# Fitting a minibinder to the helices and strands of TusD

The binder covers a surface where helices meet strands, with a largely nonpolar middle and charged residues at its edges. This surface belongs to the sulfurtransferase complex subunit TusD from Oceanospirillales, and the 69-residue minibinder meets it mainly through its first two helices.

Target sequence: MLGASVNYTILISSSPFQGNQHQLAMRFIRATLESDHSIKRIFFYGDAVLAANRFQTPPQGQKSIAQSWAELAEEISIPLRACIANSVRRGIVDEREAERYNLGPSSIHPSFTLTGLGEMTEVIHDSEKMVQF

Starting binder sequence: NERIRRKIEQVLRMFKLMLEDGDEDADEFVEEVIKRYGISMDDLLKAAKKYPKEVEDRLEELKKELEKQ

Folding the sequences together gives this model.
């Protein structure tokens, strides 16, 4: 009845290598955008940040989860944000963090951006609903 | 109101994840959201009764710490 849009924050907290929660999240995102709703932010926390590793070698003929997320993000023009503390702890670093810790090459897929505590608190403020995967 | 109730649920859901991950920023996260959004610690504690005991216990500890300052 009401045509009011909902503005979602998508919180991904599951491991990309166990179960199918990342695939379900991607389907939810597509369905939401097809239904006159909007997505403010896609945020990866905990083990979910492993999706942002550019050094994944999936079986022949399959996409890595990082590639799947990257293609979706390009398609919908919504950035992918990963918790910086969780990422660094799991070996996911951008150029700045790689240099800071003297680690060599960056490991983060370029479609993902590392974000800190301040952005996490803004997620609470900015969204009408948070859906967790 | 409903917006505040929703924010409290979001804060607690995020806080629970931070505690499960051993995130050092868990307490600071709560402090920042209380300050920024005007959420009371007592309202968080009331809602936390629906969450694992660790969540409630950590908030009680944080409340005591903030009262000492």
């Amino acid at each position: 009845m009401l045509g009011a849009s909902v503005n979602y924050t998508i919180l991904i907290s599951s491991s990309p290598f166990q179960g199918n929660q990342h695939q379900l999240a991607m389907r939810f995102i597509r369905a939401t955008l097809e239904s006159d709703h909007s997505i403010k932010r896609i945020f990866f926390y905990g083990d979910a940040v492993l999706a942002a590793n550019r050094f994944q070698t999936p079986p022949q003929g399959q996409k890595s989860i990082a590639q799947s997320w990257a293609e979706l993000a390009e398609e919908i023009s919504i950035p992918l944000r990963a918790c910086i503390a969780n990422s660094v702890r799991r070996g996911i670093v951008d150029e700045r963090e790689a240099e800071r810790y003297n680690l060599g090459p960056s490991s983060i897929h370029p479609s993902f951006t590392l974000t800190g505590l301040g952005e996490m608190t803004e997620v609470i403020h900015d969204s009408e609903k948070m859906v967790q995967f | 109101n409903e917006r505040i109730r929703r924010k409290i649920e979001q804060v607690l859901r995020m806080f629970k994840l931070m505690l499960e991950d051993g995130d050092e920023d868990a307490d600071e996260f709560v402090e920042e959201v209380i300050k920024r959004y005007g959420i009371s610690m007592d309202d968080l504690l009331k809602a936390a009764k629906k969450y694992p005991k660790e969540v409630e216990d950590r908030l009680e500890e944080l409340k005591k710490e903030l009262e000492k300052q």

All structures and outcomes here are computed predictions, untested by experiment. Each candidate makes one replacement in the reference, the best design so far, and only a predicted improvement is carried forward.

## The first helix and the target's arginines

Once Lys16His is made in the binder, the predicted interaction with TusD is preserved. Neither side chain makes a lasting target contact, so the starting design remains the reference with little having been tested at its interface.

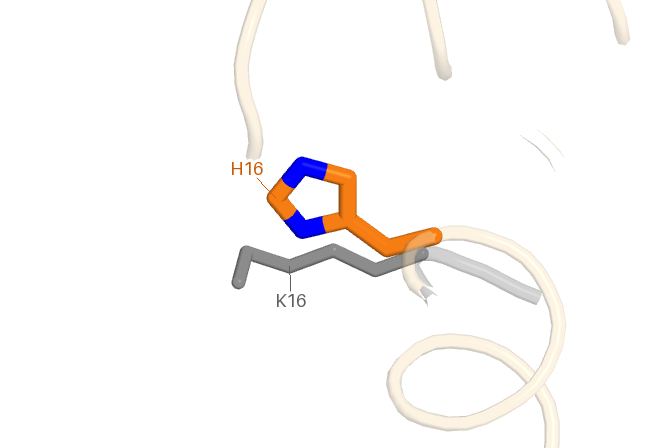
Lys16His, with the old side chain gray and the new one orange; target residues, blue in other close-ups, are too distant to appear. The close-ups each come from a single predicted structure, whose polar contacts are dashed; the discussion ignores those that don't recur across predictions.

As a variant of the reference, Asp21Glu is predicted to be a stronger binder. Both acids form salt bridges with target Arg89 and Arg90 and a backbone hydrogen bond to Arg89. Glutamate trades a hydrogen bond to target Asn86 for packing against Asn86 and Tyr45, while binder Arg6 loses its hydrogen bond to the target's Glu128 backbone. The extra methylene plausibly adds packing while preserving the charge pairing. Glu21 is carried forward.

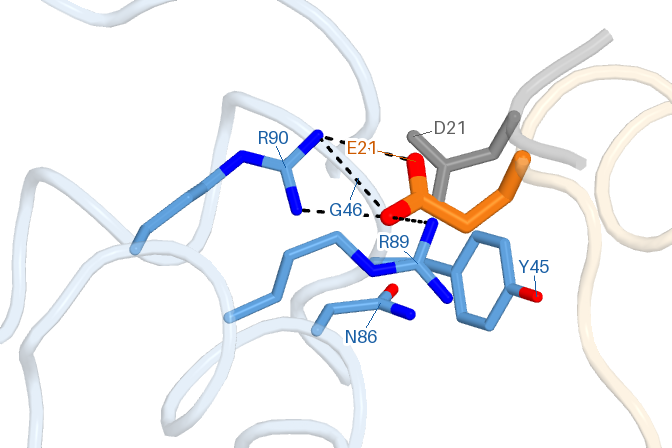
Asp21Glu beside target Tyr45, Asn86, Arg89 and Arg90.

## The first helix across the target's strands

The Gln10Met candidate is set against the reference, and its modelled binding is superior. Glutamine rests only on target Met130, whereas methionine also reaches Ile124, Glu128 and Lys129. Binder Met14 shifts from target Tyr45 to Met130. A flexible nonpolar chain seems to suit these surroundings better than an amide, and Met10 joins Glu21 in the reference.

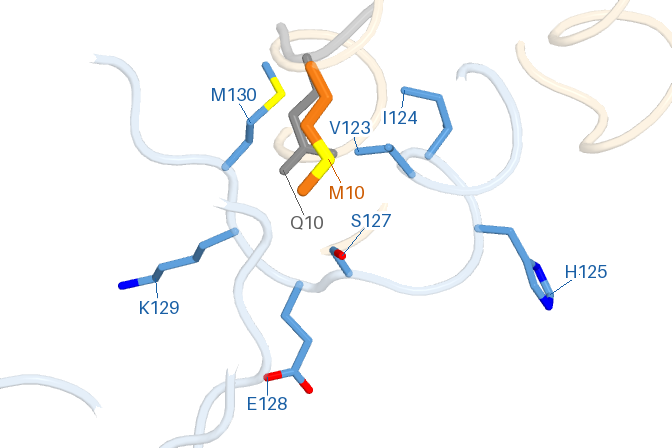
Gln10Met among target Ile124, Glu128, Lys129 and Met130.

When Val11Tyr is introduced, predicted binding declines. Tyrosine keeps valine's contact with target Ile124 and adds packing and a hydrogen bond to His125. However, binder Lys7, Met10 and Met14 lose their packing against target Ile124, Glu128 and Met130, respectively, although Met14 finds other partners. The ring may cost its neighbours more than it contributes.

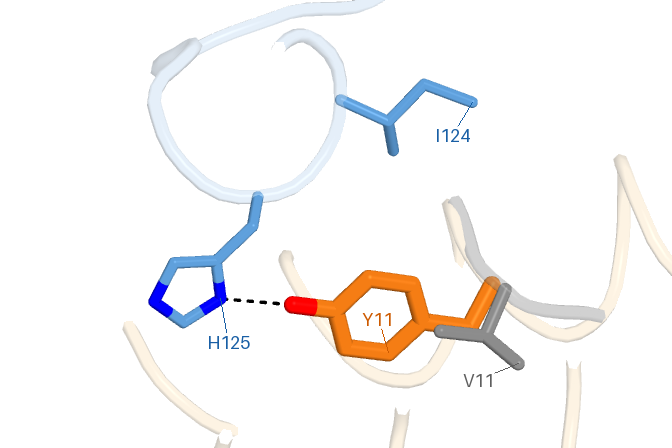
Val11Tyr beside target Ile124 and His125.

Met18Phe on the binder takes computed binding down. Both side chains lie against target Tyr45 and Met120, so the contacts do not explain the loss. A rigid ring may simply fit less comfortably.

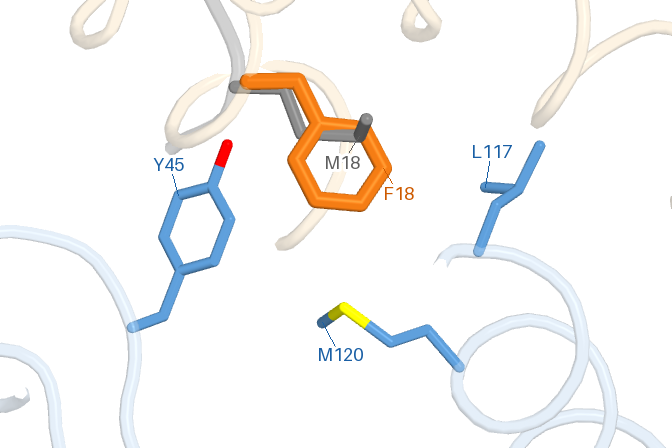
Met18Phe near target Tyr45, Leu117 and Met120.

Once Leu17Phe is made, the predicted interaction is severely undermined. Leucine nestles against target Leu11, Ser13 and Tyr45, but phenylalanine retains only Tyr45. Both are hydrophobic, which suggests that shape matters at this spot.

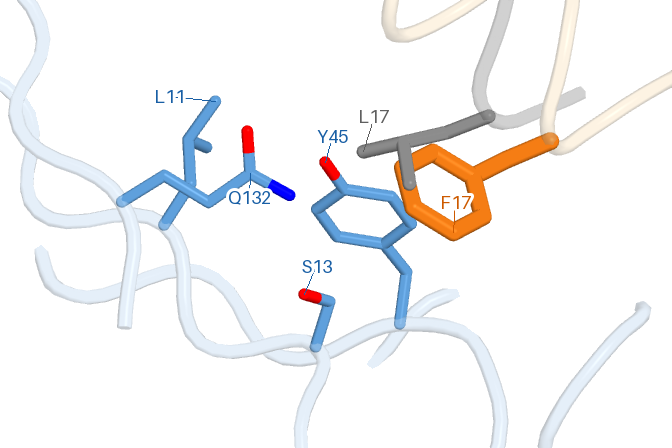
Leu17Phe with target Leu11, Ser13, Tyr45 and Gln132.

The Arg13Ser variant is expected to bind about as well as the reference. Arginine leans on target Met130 and hydrogen bonds to its backbone, while serine only grazes Met130 and Gln132. Even a backbone hydrogen bond can apparently be dispensable, but without a gain, Arg13 stays.

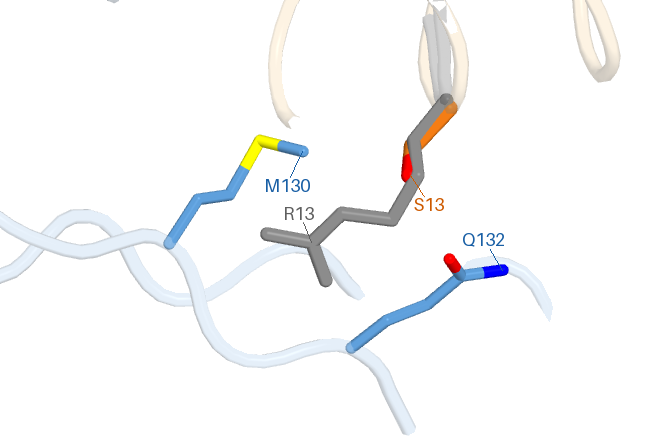
Arg13Ser near target Met130 and Gln132.

## The nonpolar residues of both helices

Set against the reference, Ile34Leu is indistinguishable in predicted binding. Neither isomer keeps a target contact from this position in the binder's second helix.

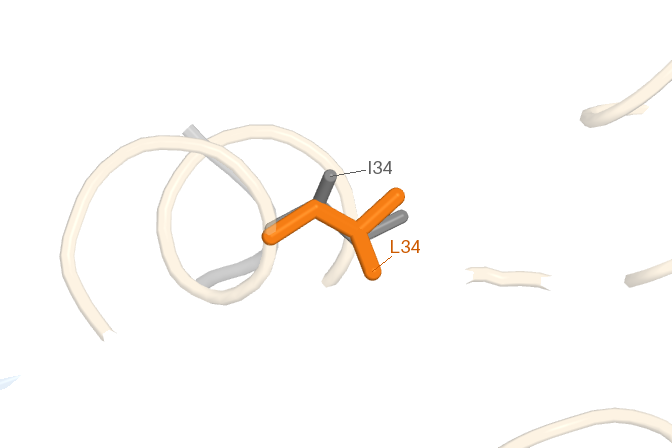
Ile34Leu, with no target residue near enough to draw.

When Phe29Ile enters the second helix, modelled binding weakens. Phenylalanine spans Leu117, Met120, Thr121 and Ile124 on a target helix, while isoleucine reaches only Met120 and Thr121. Binder Val33 and Tyr37 also lose their packing against target Thr121, and new contacts with target His125 apparently fail to compensate.

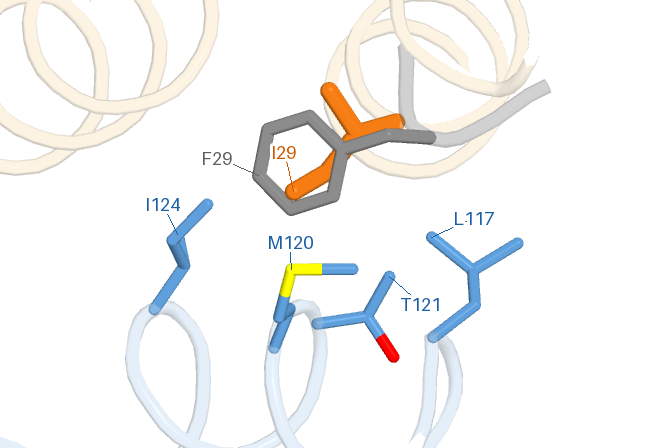
Phe29Ile facing target Leu117, Met120, Thr121 and Ile124.

Leu17Lys, back on the first helix, sends predicted binding sharply down. Like phenylalanine, lysine keeps target Tyr45 but loses Leu11 and Ser13, so poor fit may underlie both results. It also brings a positive charge near target Arg90, a likely further penalty.

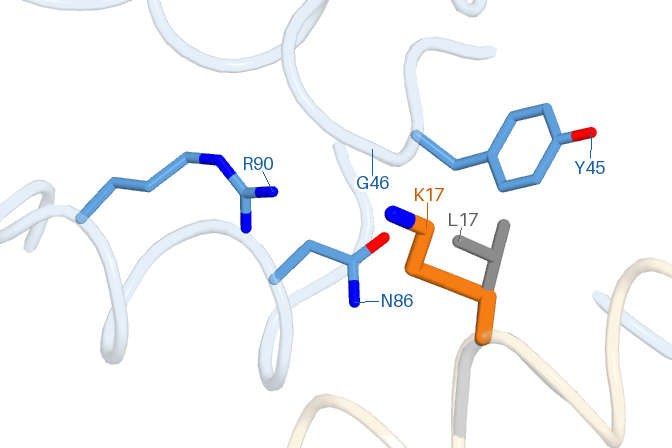
Leu17Lys, with the old binder overlaid on the new pose, near target Tyr45, Asn86 and Arg90.

## Around the rim

With Ile39Ala made in a binder loop, the computed interaction is maintained. Isoleucine only brushes target Ile124 and alanine has no persistent contact, so there seems little to lose.

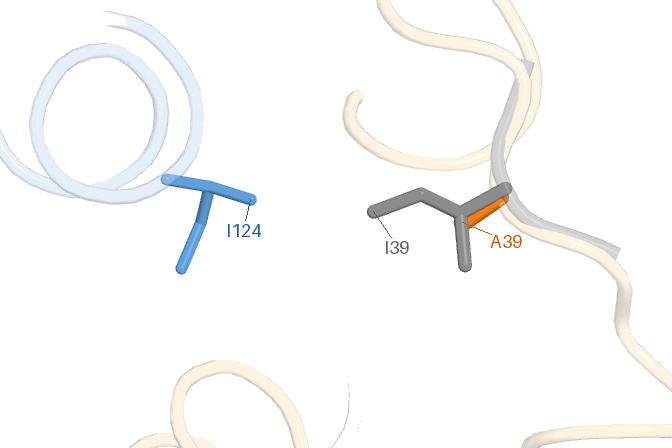
Ile39Ala near target Ile124.

Arg6Leu gives a binder predicted to be as effective as the reference. Arginine lies against target Lys129, whereas leucine just skims Glu128. This early part of the first helix appears to contribute little through position 6.

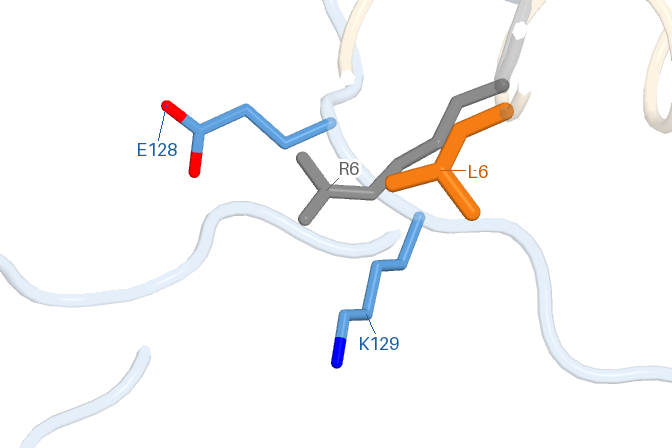
Arg6Leu beside target Glu128 and Lys129.

The Glu21Asp reversal is compared with the reference, and its predicted binding is inferior. Aspartate keeps the salt bridges to target Arg89 and Arg90 and regains the hydrogen bond to Asn86, but gives up packing against Tyr45 and Asn86. With charge unchanged, this again points to the value of length, and Glu21 stays.

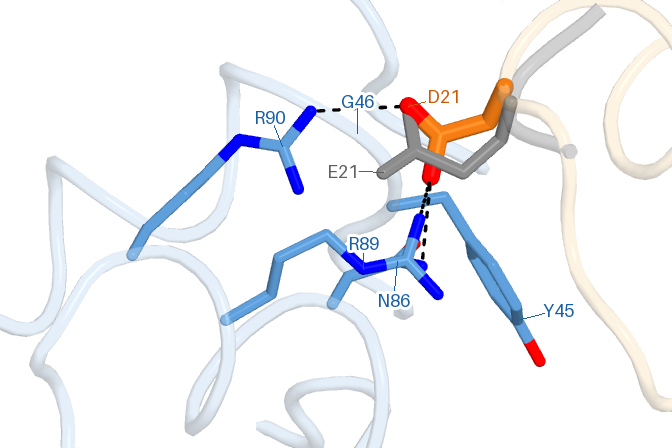
Glu21Asp among target Tyr45, Asn86, Arg89 and Arg90.

When Glu32Asp is introduced into the second helix, modelled binding holds steady. Glutamate makes only glancing contact with target Thr121, as aspartate does with Leu117 and Thr121. Shortening an acid seems harmless where it is so lightly engaged.

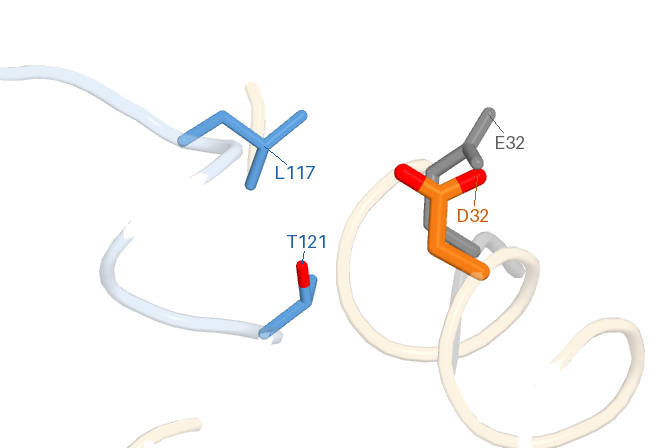
Glu32Asp near target Leu117 and Thr121.

Arg13Ile on the binder leaves predicted binding flat. Isoleucine still rests on target Met130, but its side chain cannot hydrogen bond to the backbone there. As with serine, that bond appears optional, perhaps because water can take its place.

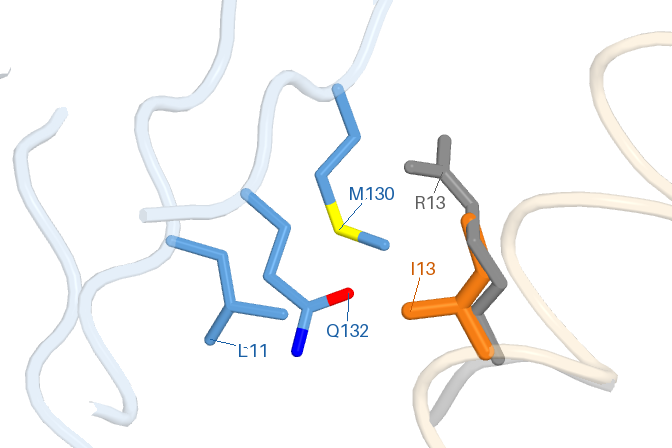
Arg13Ile with target Leu11, Met130 and Gln132.

## Along the target helix from Leu117 to His125

Once Tyr37Glu is made in the second helix, the predicted interaction is strengthened. Tyrosine lies across target Thr121, Ile124 and His125, while glutamate concentrates on His125 with packing and a hydrogen bond. Neighbouring binder Arg36 gains a salt bridge to target Glu122 and contact with His125. These polar gains seem to outweigh some packing lost by binder Met10 and Met14. Glu37 is carried forward.

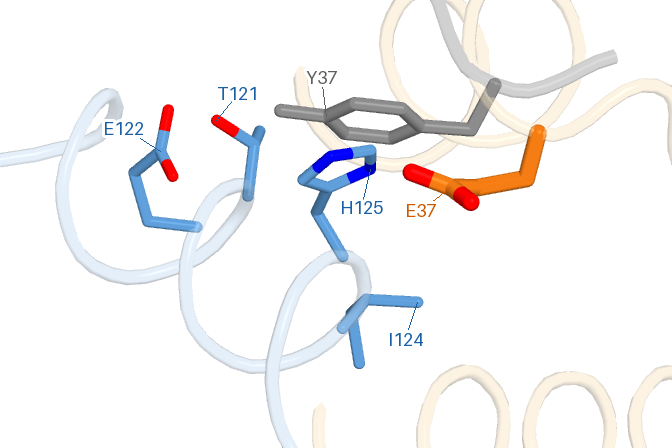
Tyr37Glu beside target Thr121, Glu122, Ile124 and His125.

As a variant of this new reference, Phe29Ala is predicted to be a far weaker binder. Alanine retains target Leu117 but lets go of Met120, Thr121 and Ile124. Together with the isoleucine result, this suggests that the ring's breadth is needed to cover successive turns of the target helix.

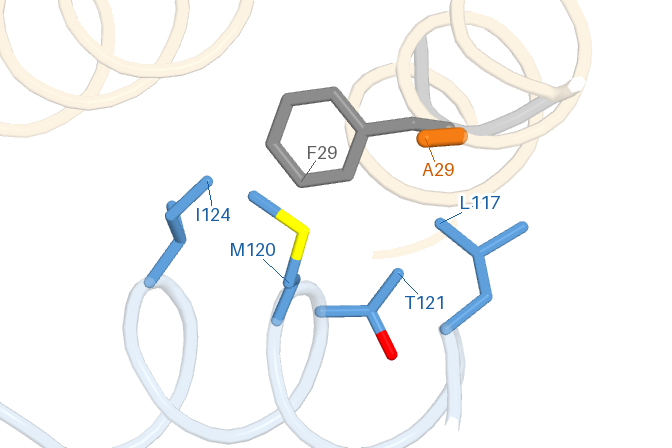
Phe29Ala facing target Leu117, Met120, Thr121 and Ile124.

Against the reference, the Glu37Ala candidate falls short in computed binding. The hydrogen bond to target His125 disappears, and alanine scarcely reaches Ile124 or His125. Binder Lys7 also loses its bond to the His125 backbone, and binder Phe29 slips off Ile124. Glutamate therefore seems to offer more than relief from tyrosine's bulk.

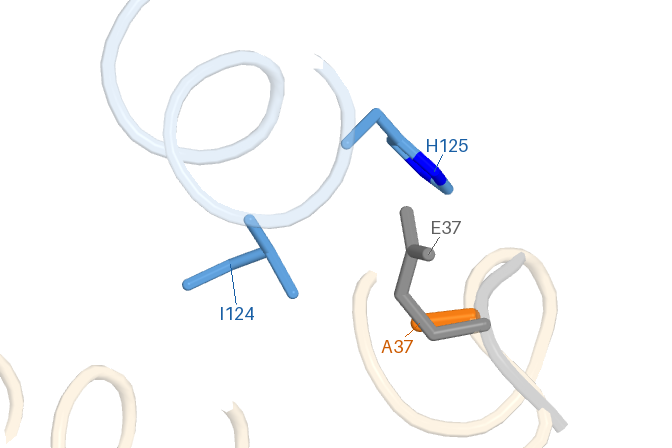
Glu37Ala near target Ile124 and His125.

When Val11Ile is introduced into the first helix, predicted binding stays level. Both residues sit against target Ile124, although binder Lys7 loses its packing there. A slightly larger branched chain appears tolerable where tyrosine is not, and Val11 remains.

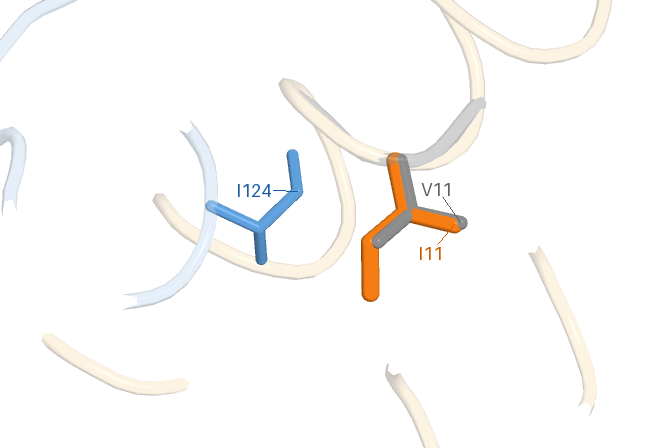
Val11Ile against target Ile124.

## The whole interface

The best design overall combines Gln10Met, Asp21Glu and Tyr37Glu. It is predicted to bind far better than the starting design, and its interface is modelled with confidence.

Final binder sequence: NERIRRKIEMVLRMFKLMLEEGDEDADEFVEEVIKREGISMDDLLKAAKKYPKEVEDRLEELKKELEKQ

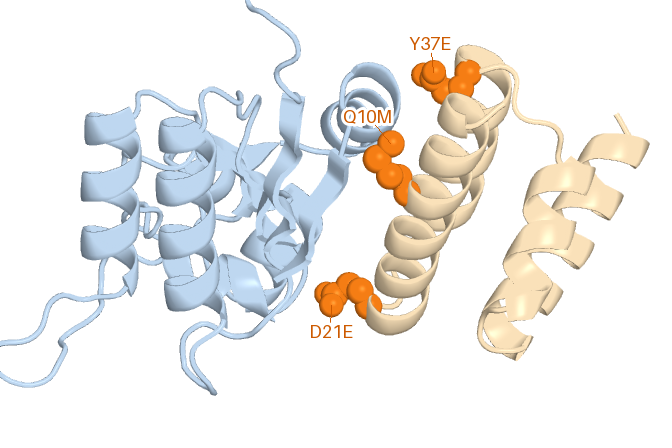
The final complex, with TusD pale blue, the binder pale orange, and the changed side chains Met10, Glu21 and Glu37 as orange spheres.

The predictions favor a closely fitted nonpolar centre. Binder Leu17, against the target's strands near Tyr45, and binder Phe29, across the target helix, are the most sensitive positions tested, calling for a branched aliphatic chain and a broad ring, respectively. Around them, flexible methionines are preferred at binder positions 10 and 18, and valine or isoleucine at 11.

At the edges, the predictions favor glutamate at binder position 21, pairing with target Arg89 and Arg90 while reaching Tyr45, and at 37, hydrogen bonding to target His125. Binder positions 6, 13, 16, 32, 34 and 39 tolerate the replacements tried. The changes to avoid, on these predictions, are aromatic rings at 11, 17 or 18, a positive charge at 17, and smaller side chains in place of Glu21, Phe29 or Glu37.